Researcher: The target is a BrnT family toxin from Cyanophyceae: MERKFILNGITFIWNEEKARQNKIKHKGVTFERAIEAFFDPFLVVVDASRNYEARDAIIAMDKQNYLLFVVHLQQEDDMIRIISARKATRKERNYYEN

The starting binder is a nanobody: EVQLVESGGGVVQPGRSLRLSCAASGFTLSKYHMSWVRQAPGKGLEWIGDINPLGLKQYNPSLKSLVTISRDDSTNTLYLQMNSLRAEDTAIYYCAKIPKSRGGGFGLWGKGTLVTVSS

The two are predicted to dock like this:
């Protein structure tokens, strides 16, 4: 089942089962938190492609100032599919801060 | 060497449209959060909108129907399209770059371009 959230005029979509699995796999990180990170003015885009699938990720802060690594697919200028979300590693934090 | 130069301002009649340009040099514009801000005579700064590295745009709700932000990566230029101009849109318009990271210091601003909406 697909979920849709609209935040600041941007549509975020995801699969409900993947969101549930992500919360379990990634220590309670929810996709509802992850979409907040897309509005961090210091957001960094990195390549997260795997095998032959093109994917991007952001390294960015949510509203609670947790730094997240969020894998996504941009389907339209105002539509983003969330694939996975987790807290950023120390190395990713260093990249974000430098 | 890092520089933002706004242009496209001038005197226009009410109801007309105008496109402002912000030419960036010394950095890749599309890697940064970029903003448009304006200041009317005798007033404080008013945020117009911004565009992030993903191309996601946000606008001041009071201006959303009247403005569009875009950028051209091949010319390293940011644009502000303004429609149905009113006398109250008379202001100096600035573009601004936010640093790549929180520890990168203060943002960079251009010198501004004056838009005067008058009969």
């Amino acid at each position: 089942m697909e979920r849709k959230f609209i935040l600041n005029g941007i549509t975020f979509i995801w699969n409900e089962e993947k969101a549930r699995q992500n919360k379990i796999k990634h220590k309670g990180v929810t996709f509802e938190r992850a979409i907040e990170a897309f509005f961090d003015p210091f957001l960094v885009v990195v390549d997260a492609s795997r095998n032959y699938e093109a994917r991007d990720a952001i390294i960015a802060m949510d509203k609670q100032n947790y730094l997240l690594f969020v894998v996504h697919l941009q389907q339209e200028d105002d539509m983003i599919r969330i694939i996975s979300a987790r807290k950023a590693t120390r190395k990713e934090r260093n990249y974000y801060e430098n | 060497e890092v520089q933002l130069v706004e242009s496209g301002g001038g005197v226009v009649q009410p109801g007309r449209s105008l496109r402002l340009s912000c030419a960036a040099s010394g950095f890749t514009l599309s890697k940064y959060h970029m903003s448009w801000v304006r200041q009317a005579p005798g007033k404080g700064l008013e945020w117009i909108g911004d565009i992030n590295p993903l191309g996601l745009k946000q606008y001041n709700p009071s201006l959303k129907s009247l403005v569009t932000i875009s950028r051209d990566d091949s010319t390293n230029t940011l644009y502000l399209q303004m429609n149905s101009l009113r006398a109250e849109d008379t202001a100096i318009y600035y573009c601004a770059k936010i640093p790549k990271s929180r520890g990168g210091g203060f943002g960079l601003w251009g010198k501004g371009t004056l838009v005067t909406v008058s009969s």

Where do they meet?

Modeller: The nanobody's CDR2 loop covers a hydrophobic patch formed by the target's helical Phe38 and Phe39, strand residues Ile10, Val45, Ile58 and Ile80, and loop residue Leu43. CDR1 meets target Pro41, while CDR3 reaches target Asp40, Phe42, Tyr96 and Glu97. Numbering is sequential along each chain, with no antibody scheme. Structures and binding outcomes alike come from a model's assessment of each variant's interface, so nothing here is measured.

Researcher: The first trial is p.Gly55Arg + p.Ile98Ser + p.Pro99Asp. Binder Gly55 has no stable contact, while Ile98 rests on target Phe42 and binder Pro99 grazes it. True or false: this variant is predicted to bind less tightly than the starting design.

Modeller: False; it is predicted to bind more tightly and becomes the incumbent, the design that new changes build on. Binder Arg55 packs against target Asp77 and forms a salt bridge, a plausible source of the gain. Binder Ser98 and Asp99 touch target Phe42 much as their predecessors do. Elsewhere, binder Leu54 loses target Leu43 and Ile58, and binder Arg102 loses its salt bridge to target Asp40.

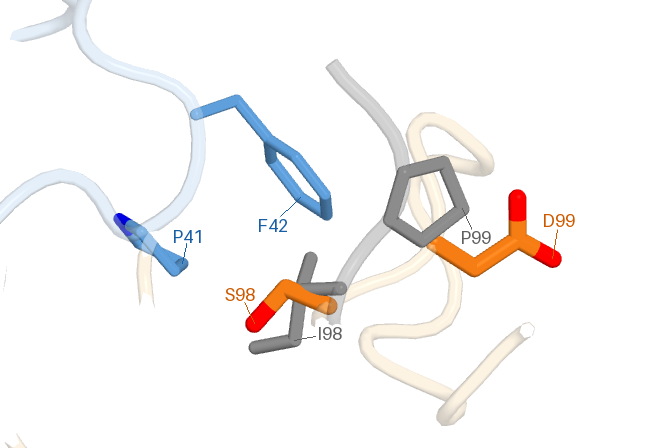
Changes p.Ile98Ser + p.Pro99Asp near target Pro41 and Phe42, with old side chains gray, new ones orange and target residues blue. Throughout, dashed lines are the polar contacts of just the one model drawn; some don't hold up in repeat predictions, and the text doesn't count them.

Researcher: Binder Leu54 lies against target Phe38 and Val45, its backbone hydrogen-bonded to target Gln74; binder Ser101 now has no steady partner. Would you expect p.Leu54Ile + p.Ser101Asp to destabilise the complex?

Modeller: Yes, the complex is likely destabilised. Isoleucine keeps those contacts and aspartate gains none, but binder Arg55 stops packing against target Asp77. Branching closer to the backbone may shift CDR2.

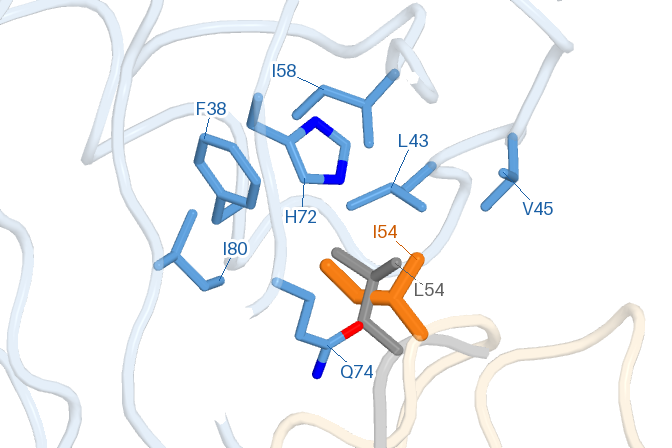
Change p.Leu54Ile among target Phe38, Val45 and Gln74.

Researcher: Binder Asn52 hydrogen-bonds to the backbone of target Phe38 and touches target Leu43, beside binder Leu54 on the hydrophobic patch. Is p.Asn52Phe + p.Leu54Phe worse at binding than the incumbent?

Modeller: Yes, it is predicted to be far worse. No reliable bound arrangement emerges. Phenylalanine cannot supply asparagine's side-chain hydrogen bond, and two rings may overcrowd the patch.

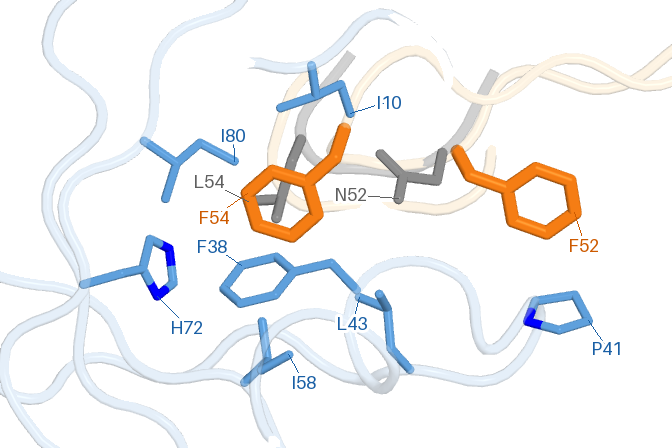
Changes p.Asn52Phe + p.Leu54Phe near target Phe38, Leu43 and Ile58.

Researcher: Binder Asp99 and Gly104 only brush target Phe42. Does p.Asp99Pro + p.Gly104Glu sacrifice binding strength?

Modeller: No, predicted strength is about the same, and the incumbent stays. Binder Pro99 settles against target Phe42, while binder Glu104 finds no partner. Binder Lys100 gains target Asn98, and binder Arg102 regains target Phe42 and the Asp40 salt bridge. Extra contacts evidently need not bring a net benefit.

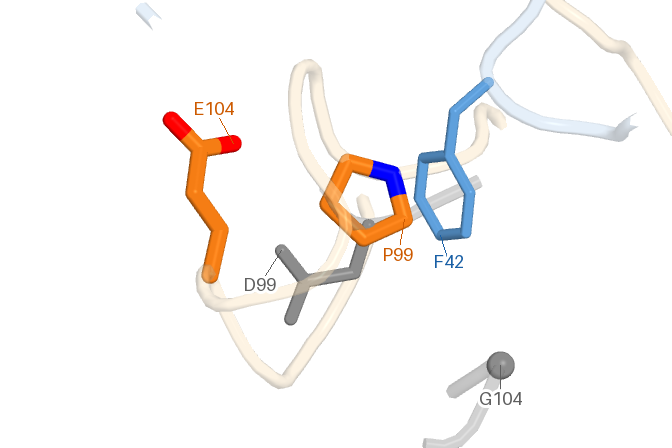
Changes p.Asp99Pro + p.Gly104Glu beside target Phe42.

Researcher: Binder His33 sits against target Pro41, and binder Pro53 against target Leu43. Following p.His33Phe + p.Pro53Phe, how does binding compare with the incumbent's?

Modeller: It is predicted to be much weaker, and the nanobody cannot be placed with confidence. Added bulk, or losing proline's restraint on CDR2, could be responsible.

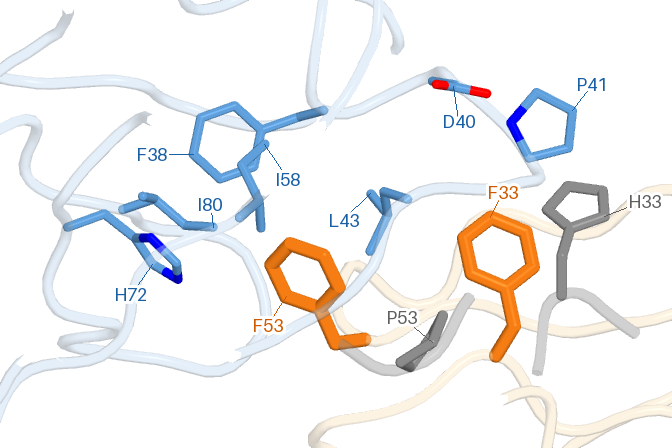
Changes p.His33Phe + p.Pro53Phe near target Phe38, Pro41 and Leu43.

Researcher: Binder Arg55 has its salt bridge to target Asp77, and binder Gln58 hydrogen-bonds to target Asn8 while touching Phe39. Will p.Arg55Lys + p.Gln58Ser let the binder engage more strongly?

Modeller: No, less strongly in the prediction. Lysine scarcely reaches target Asp77, and serine only grazes target Asn8. Positive charge alone seems insufficient at 55, and serine is probably too short at 58.

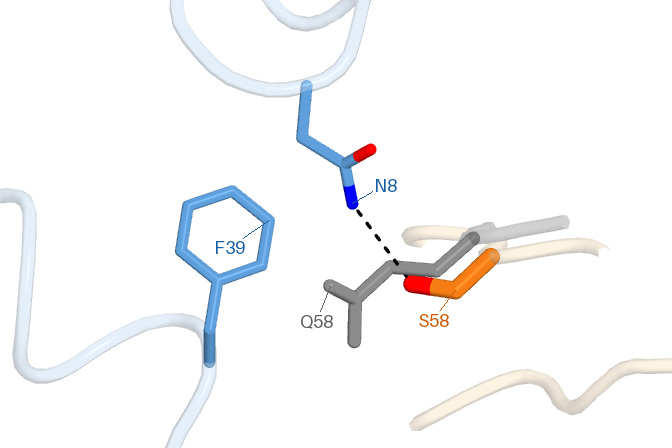
Change p.Gln58Ser beside target Asn8 and Phe39.

Researcher: Binder Arg55 pairs with target Asp77, binder Ser98 touches target Phe42, and binder Arg102 holds nothing steadily. True or false: p.Arg55Tyr + p.Ser98Ala + p.Arg102Asp binds less tightly than the incumbent.

Modeller: True, it is predicted to bind less tightly. Tyrosine lies against target Asp77 without a salt bridge, alanine merely brushes target Pro41 and Phe42, and aspartate stays unengaged. Losing the charge pair and loosening CDR3 may both contribute.

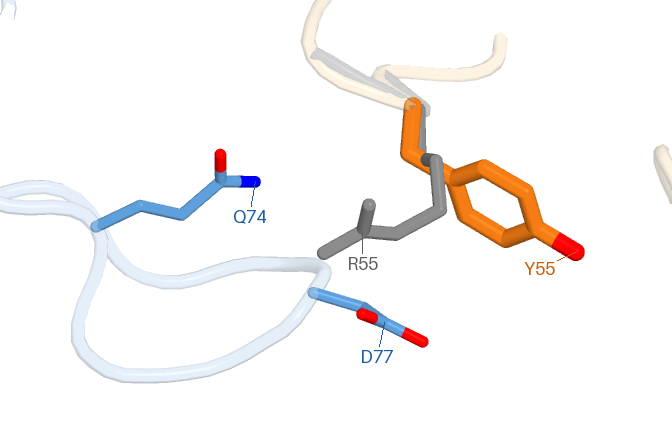
Change p.Arg55Tyr beside target Gln74 and Asp77.

Researcher: Binder Leu54 covers target Phe38 and Val45, and binder Leu56 covers target Ile10, Phe38 and Ile80. Would you expect p.Leu54Ser + p.Leu56Ile to destabilise the complex?

Modeller: Yes, severe destabilisation is expected, with no dependable placement of the binder. These leucines probably form the interface's hydrophobic core, and this trial makes one small and polar while reshaping the other.

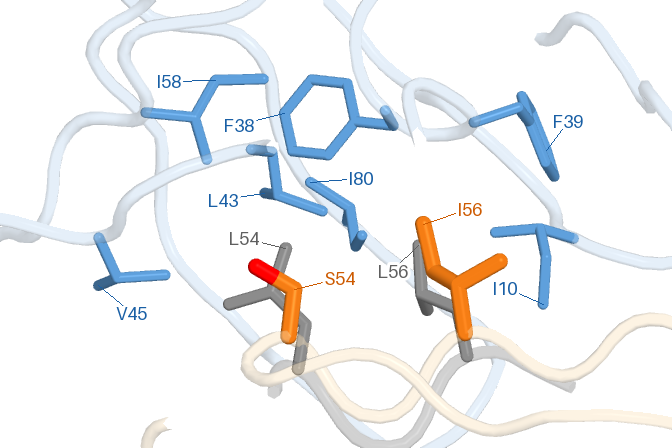
Changes p.Leu54Ser + p.Leu56Ile among target Ile10, Phe38, Val45 and Ile80.

Researcher: Binder His33 rests on target Pro41, and binder Arg102 lacks a lasting contact. Is p.His33Gln + p.Arg102Ala worse at binding than the incumbent?

Modeller: No, it is predicted to be better, and both changes carry forward. Glutamine keeps the contact with target Pro41, alanine remains free, and binder Lys100 gains packing against target Glu97. CDR3 may settle differently, though neither change can be credited alone.

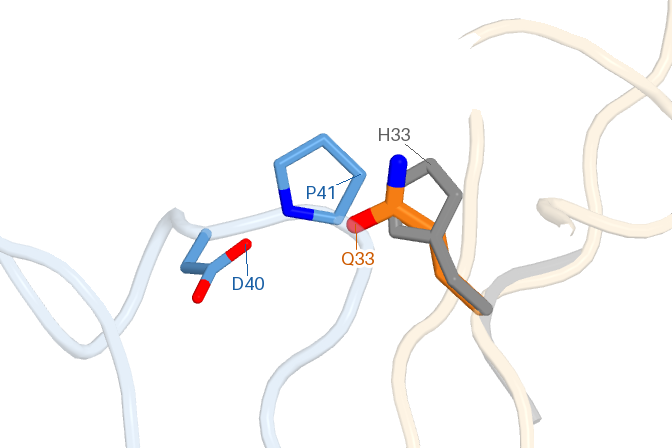
Change p.His33Gln beside target Asp40 and Pro41.

Researcher: In this incumbent, binder Arg55 simply packs against target Asp77. Binder Ser98 touches target Phe42, which binder Gly104 skims. Does p.Arg55Gly + p.Ser98Thr + p.Gly104Asp sacrifice binding strength?

Modeller: Yes, predicted strength falls. Glycine hardly meets target Asp77, and aspartate has no stable partner. Threonine touches both target Pro41 and Phe42, and binder Leu54 recovers target Leu43 and Ile58, but losing the arginine may outweigh those gains.

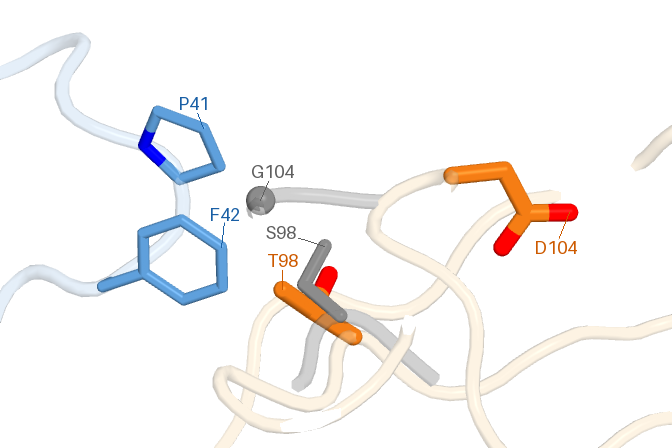
Changes p.Ser98Thr + p.Gly104Asp near target Pro41 and Phe42.

Researcher: Again binder Arg55 lies on target Asp77, and binder Ser98 on target Phe42. Following p.Arg55Gln + p.Ser98Tyr, how does binding compare?

Modeller: It is modelled as worse than the incumbent's. Tyrosine spans target Pro41 and Phe42, but glutamine only skims target Asp77, and binder Lys100 loses target Glu97. A shorter, neutral side chain at 55 probably suits the acidic partner less well.

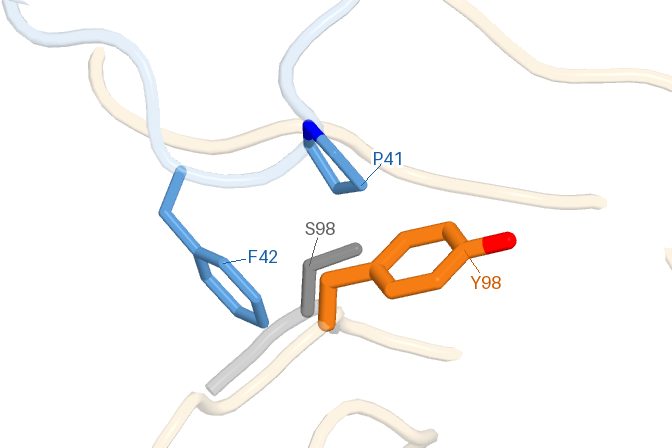
Change p.Ser98Tyr beside target Pro41 and Phe42.

Researcher: Binder Asn52 bonds to the target's Phe38 backbone, binder Arg55 meets target Asp77, and binder Gly104 grazes target Phe42. Will p.Asn52Val + p.Arg55His + p.Gly104Phe strengthen engagement?

Modeller: No, predicted engagement is far weaker, with no trustworthy structure to inspect. Like phenylalanine earlier, valine at 52 cannot make the side-chain hydrogen bond, which is one possible cause.

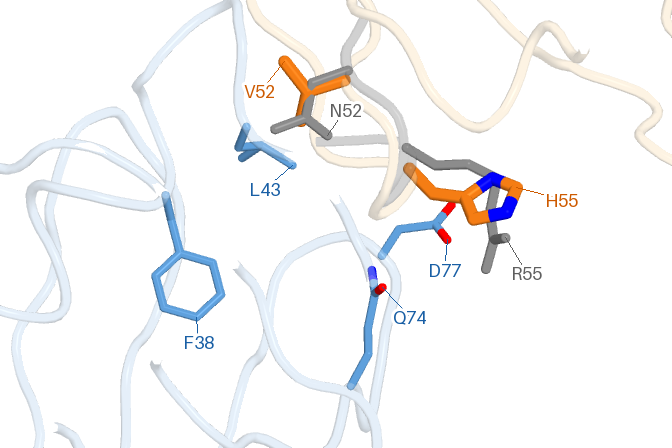
Changes p.Asn52Val + p.Arg55His near target Phe38, Leu43 and Asp77.

Researcher: Binder Lys31 brushes target Leu43, and binder Leu54 sits on target Phe38 and Val45. True or false: p.Lys31His + p.Leu54Thr binds less tightly than the incumbent.

Modeller: True, far less tightly by prediction. Histidine makes no steady contact. Threonine keeps the backbone bond to target Gln74 but loses the hydrophobic packing, probably being too small and polar. Binder Ser98 and Lys100 also let go of target Phe42 and Glu97, respectively. A new salt bridge from binder Lys57 to target Asp77 does not compensate.

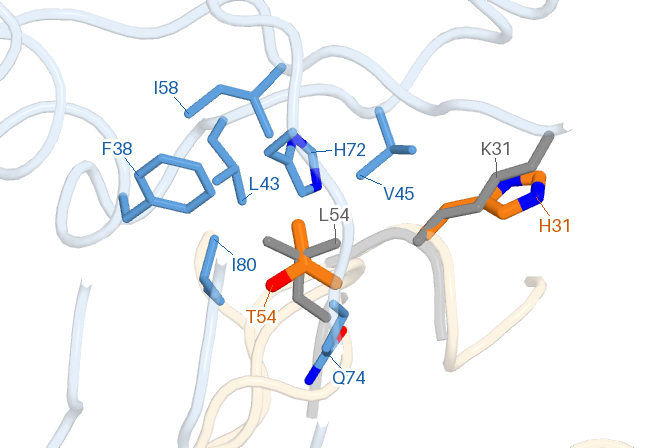
Changes p.Lys31His + p.Leu54Thr near target Phe38, Leu43, Val45 and Gln74.

Researcher: Neither Ser101 nor Phe106 in the binder's CDR3 touches the target consistently. Would you expect p.Ser101Arg + p.Phe106Leu to destabilise the complex?

Modeller: No, the complex is predicted to be stabilised, and this becomes the incumbent. Neither new residue has a steady partner, and binder Lys100 loses target Glu97, so the contacts do not explain the gain.

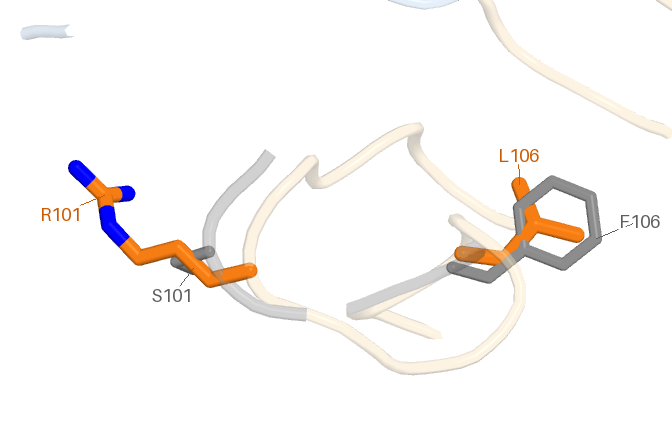
Changes p.Ser101Arg + p.Phe106Leu, with no target residue close enough to draw.

Researcher: Binder Gln33 touches target Pro41. Binder Lys100 lies against target Phe42 and Tyr96, hydrogen-bonding to the latter's backbone. Is p.Gln33His + p.Lys100Gly worse at binding than the incumbent?

Modeller: Yes, it is predicted to be far worse. Histidine still meets target Pro41, but glycine retains only a glancing touch on target Phe42. Lysine's long carbon chain and terminal amine probably anchor CDR3, although the reversal at 33 may also cost something.

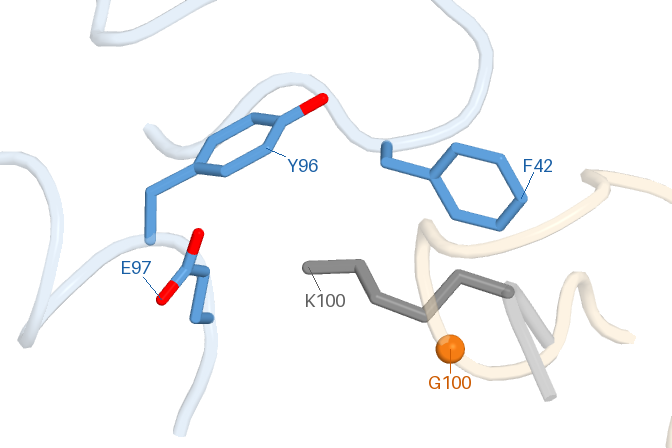
Change p.Lys100Gly near target Phe42, Tyr96 and Glu97.

Researcher: Binder Gln33 meets target Pro41, binder Leu54 covers target Phe38 and Val45, and binder Lys57 skims target Asn8. Does p.Gln33Lys + p.Leu54Val + p.Lys57Ala sacrifice strength?

Modeller: Yes, predicted strength drops sharply. Lysine keeps target Pro41 and alanine is unengaged. Valine holds target Phe38 and Gln74 but loses Val45. Binder Arg55's packing against target Asp77 and binder Gln58's bond to target Asn8 also disappear, suggesting that CDR2 is unseated more broadly.

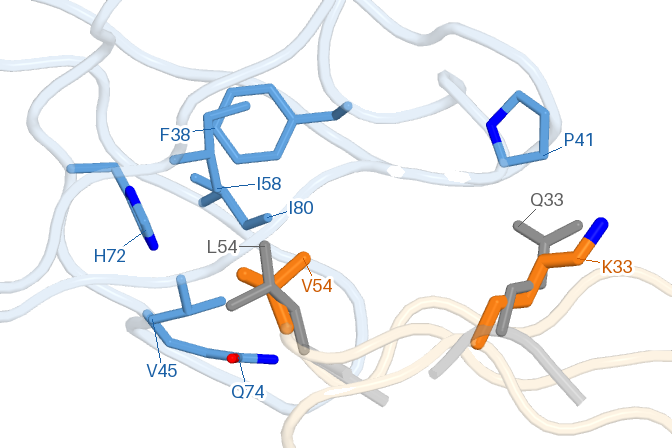
Changes p.Gln33Lys + p.Leu54Val near target Phe38, Pro41 and Val45.

Researcher: Binder Arg55 rests against target Asp77, and binder Asp99 brushes target Phe42. Following p.Arg55Gly + p.Asp99Met, how does binding compare?

Modeller: It is computed to be far worse than the incumbent's. Glycine nearly loses target Asp77, and methionine still only brushes target Phe42. Removing arginine probably hurts, though position 99 could matter through loop shape.

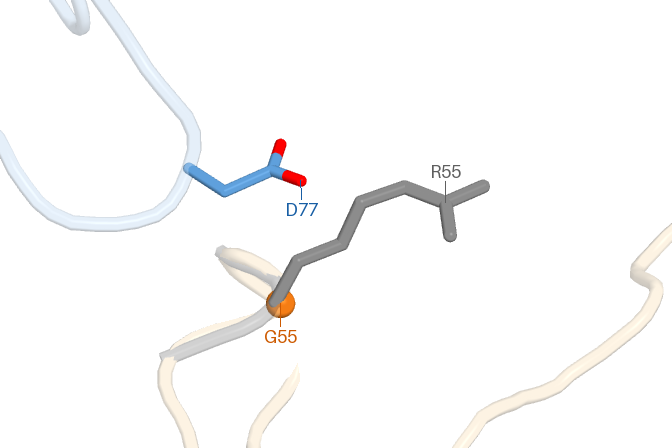
Change p.Arg55Gly beside target Asp77.

Researcher: Binder Leu54 contacts target Phe38, Val45 and Gln74. Binder Ser98 touches target Phe42, which binder Gly105 grazes. Will p.Leu54Asn + p.Ser98Thr + p.Gly105Arg strengthen engagement?

Modeller: No, it is predicted to be much weaker. Asparagine keeps the packing but trades the backbone bond to target Gln74 for a hydrogen bond to target His72. Threonine retains target Phe42, the new arginine finds no partner, and binder Arg55 stops packing against target Asp77. Burying a polar amide in this patch is probably costly.

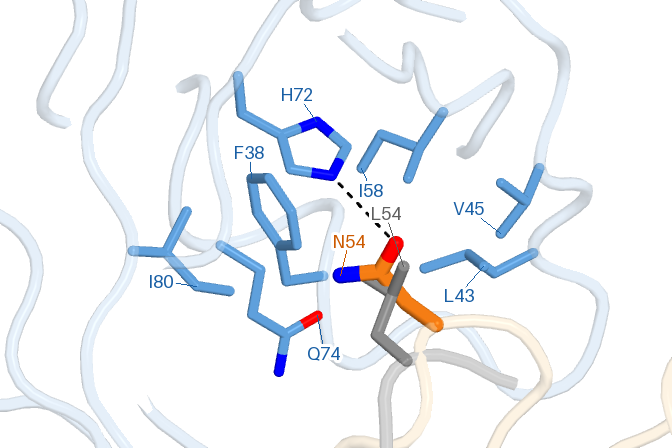
Change p.Leu54Asn among target Phe38, Val45, His72 and Gln74.

Researcher: Binder Arg55 lies on target Asp77, while binder Asp99 and Gly105 skim target Phe42. True or false: p.Arg55Asn + p.Asp99Ser + p.Gly105Asn binds less tightly than the incumbent.

Modeller: True, predicted binding is far weaker. Binder Asn55 hydrogen-bonds to target Asp77, binder Ser99 grazes target Phe42, and binder Asn105 has no stable contact. A neutral hydrogen bond may not replace arginine's reach and charge, and the other changes may distort CDR3.

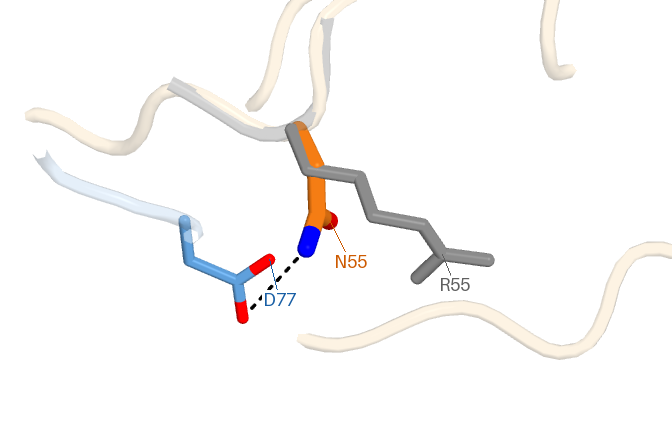
Change p.Arg55Asn beside target Asp77.

Researcher: Which design is best overall?

Modeller: The incumbent carrying p.His33Gln + p.Gly55Arg + p.Ile98Ser + p.Pro99Asp + p.Ser101Arg + p.Arg102Ala + p.Phe106Leu. It is predicted to bind far better than the start, with a confidently modelled interface. Its sequence is: EVQLVESGGGVVQPGRSLRLSCAASGFTLSKYQMSWVRQAPGKGLEWIGDINPLRLKQYNPSLKSLVTISRDDSTNTLYLQMNSLRAEDTAIYYCAKSDKRAGGGLGLWGKGTLVTVSS

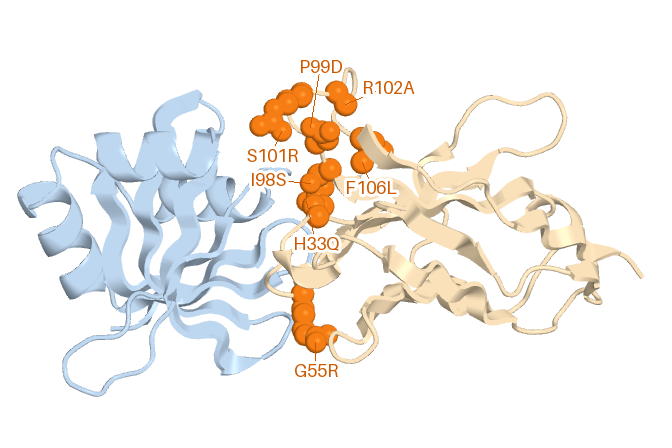
The final complex, with the target pale blue, the binder pale orange and side chains that differ from the start as orange spheres.

Researcher: What does this target want from a binder?

Modeller: Every trial combines changes, so individual preferences are inferences. The predictions favor a hydrophobic CDR2 core, with binder Leu54 and Leu56 around target Phe38 and binder Pro53 on target Leu43. Around it they favor hydrogen-bonding amides, binder Asn52 to the target's Phe38 backbone and binder Gln58 to target Asn8, plus the long, positive Arg55 facing target Asp77. Beyond CDR2, they favor binder Gln33 on target Pro41, the small Ser98 on target Phe42, and binder Lys100 reaching target Phe42 and Tyr96.

They disfavor variants with polar, aromatic or beta-branched residues at binder position 54, rings at 52 or 53, or replacements for binder Arg55 or Lys100, even when new contacts appear elsewhere.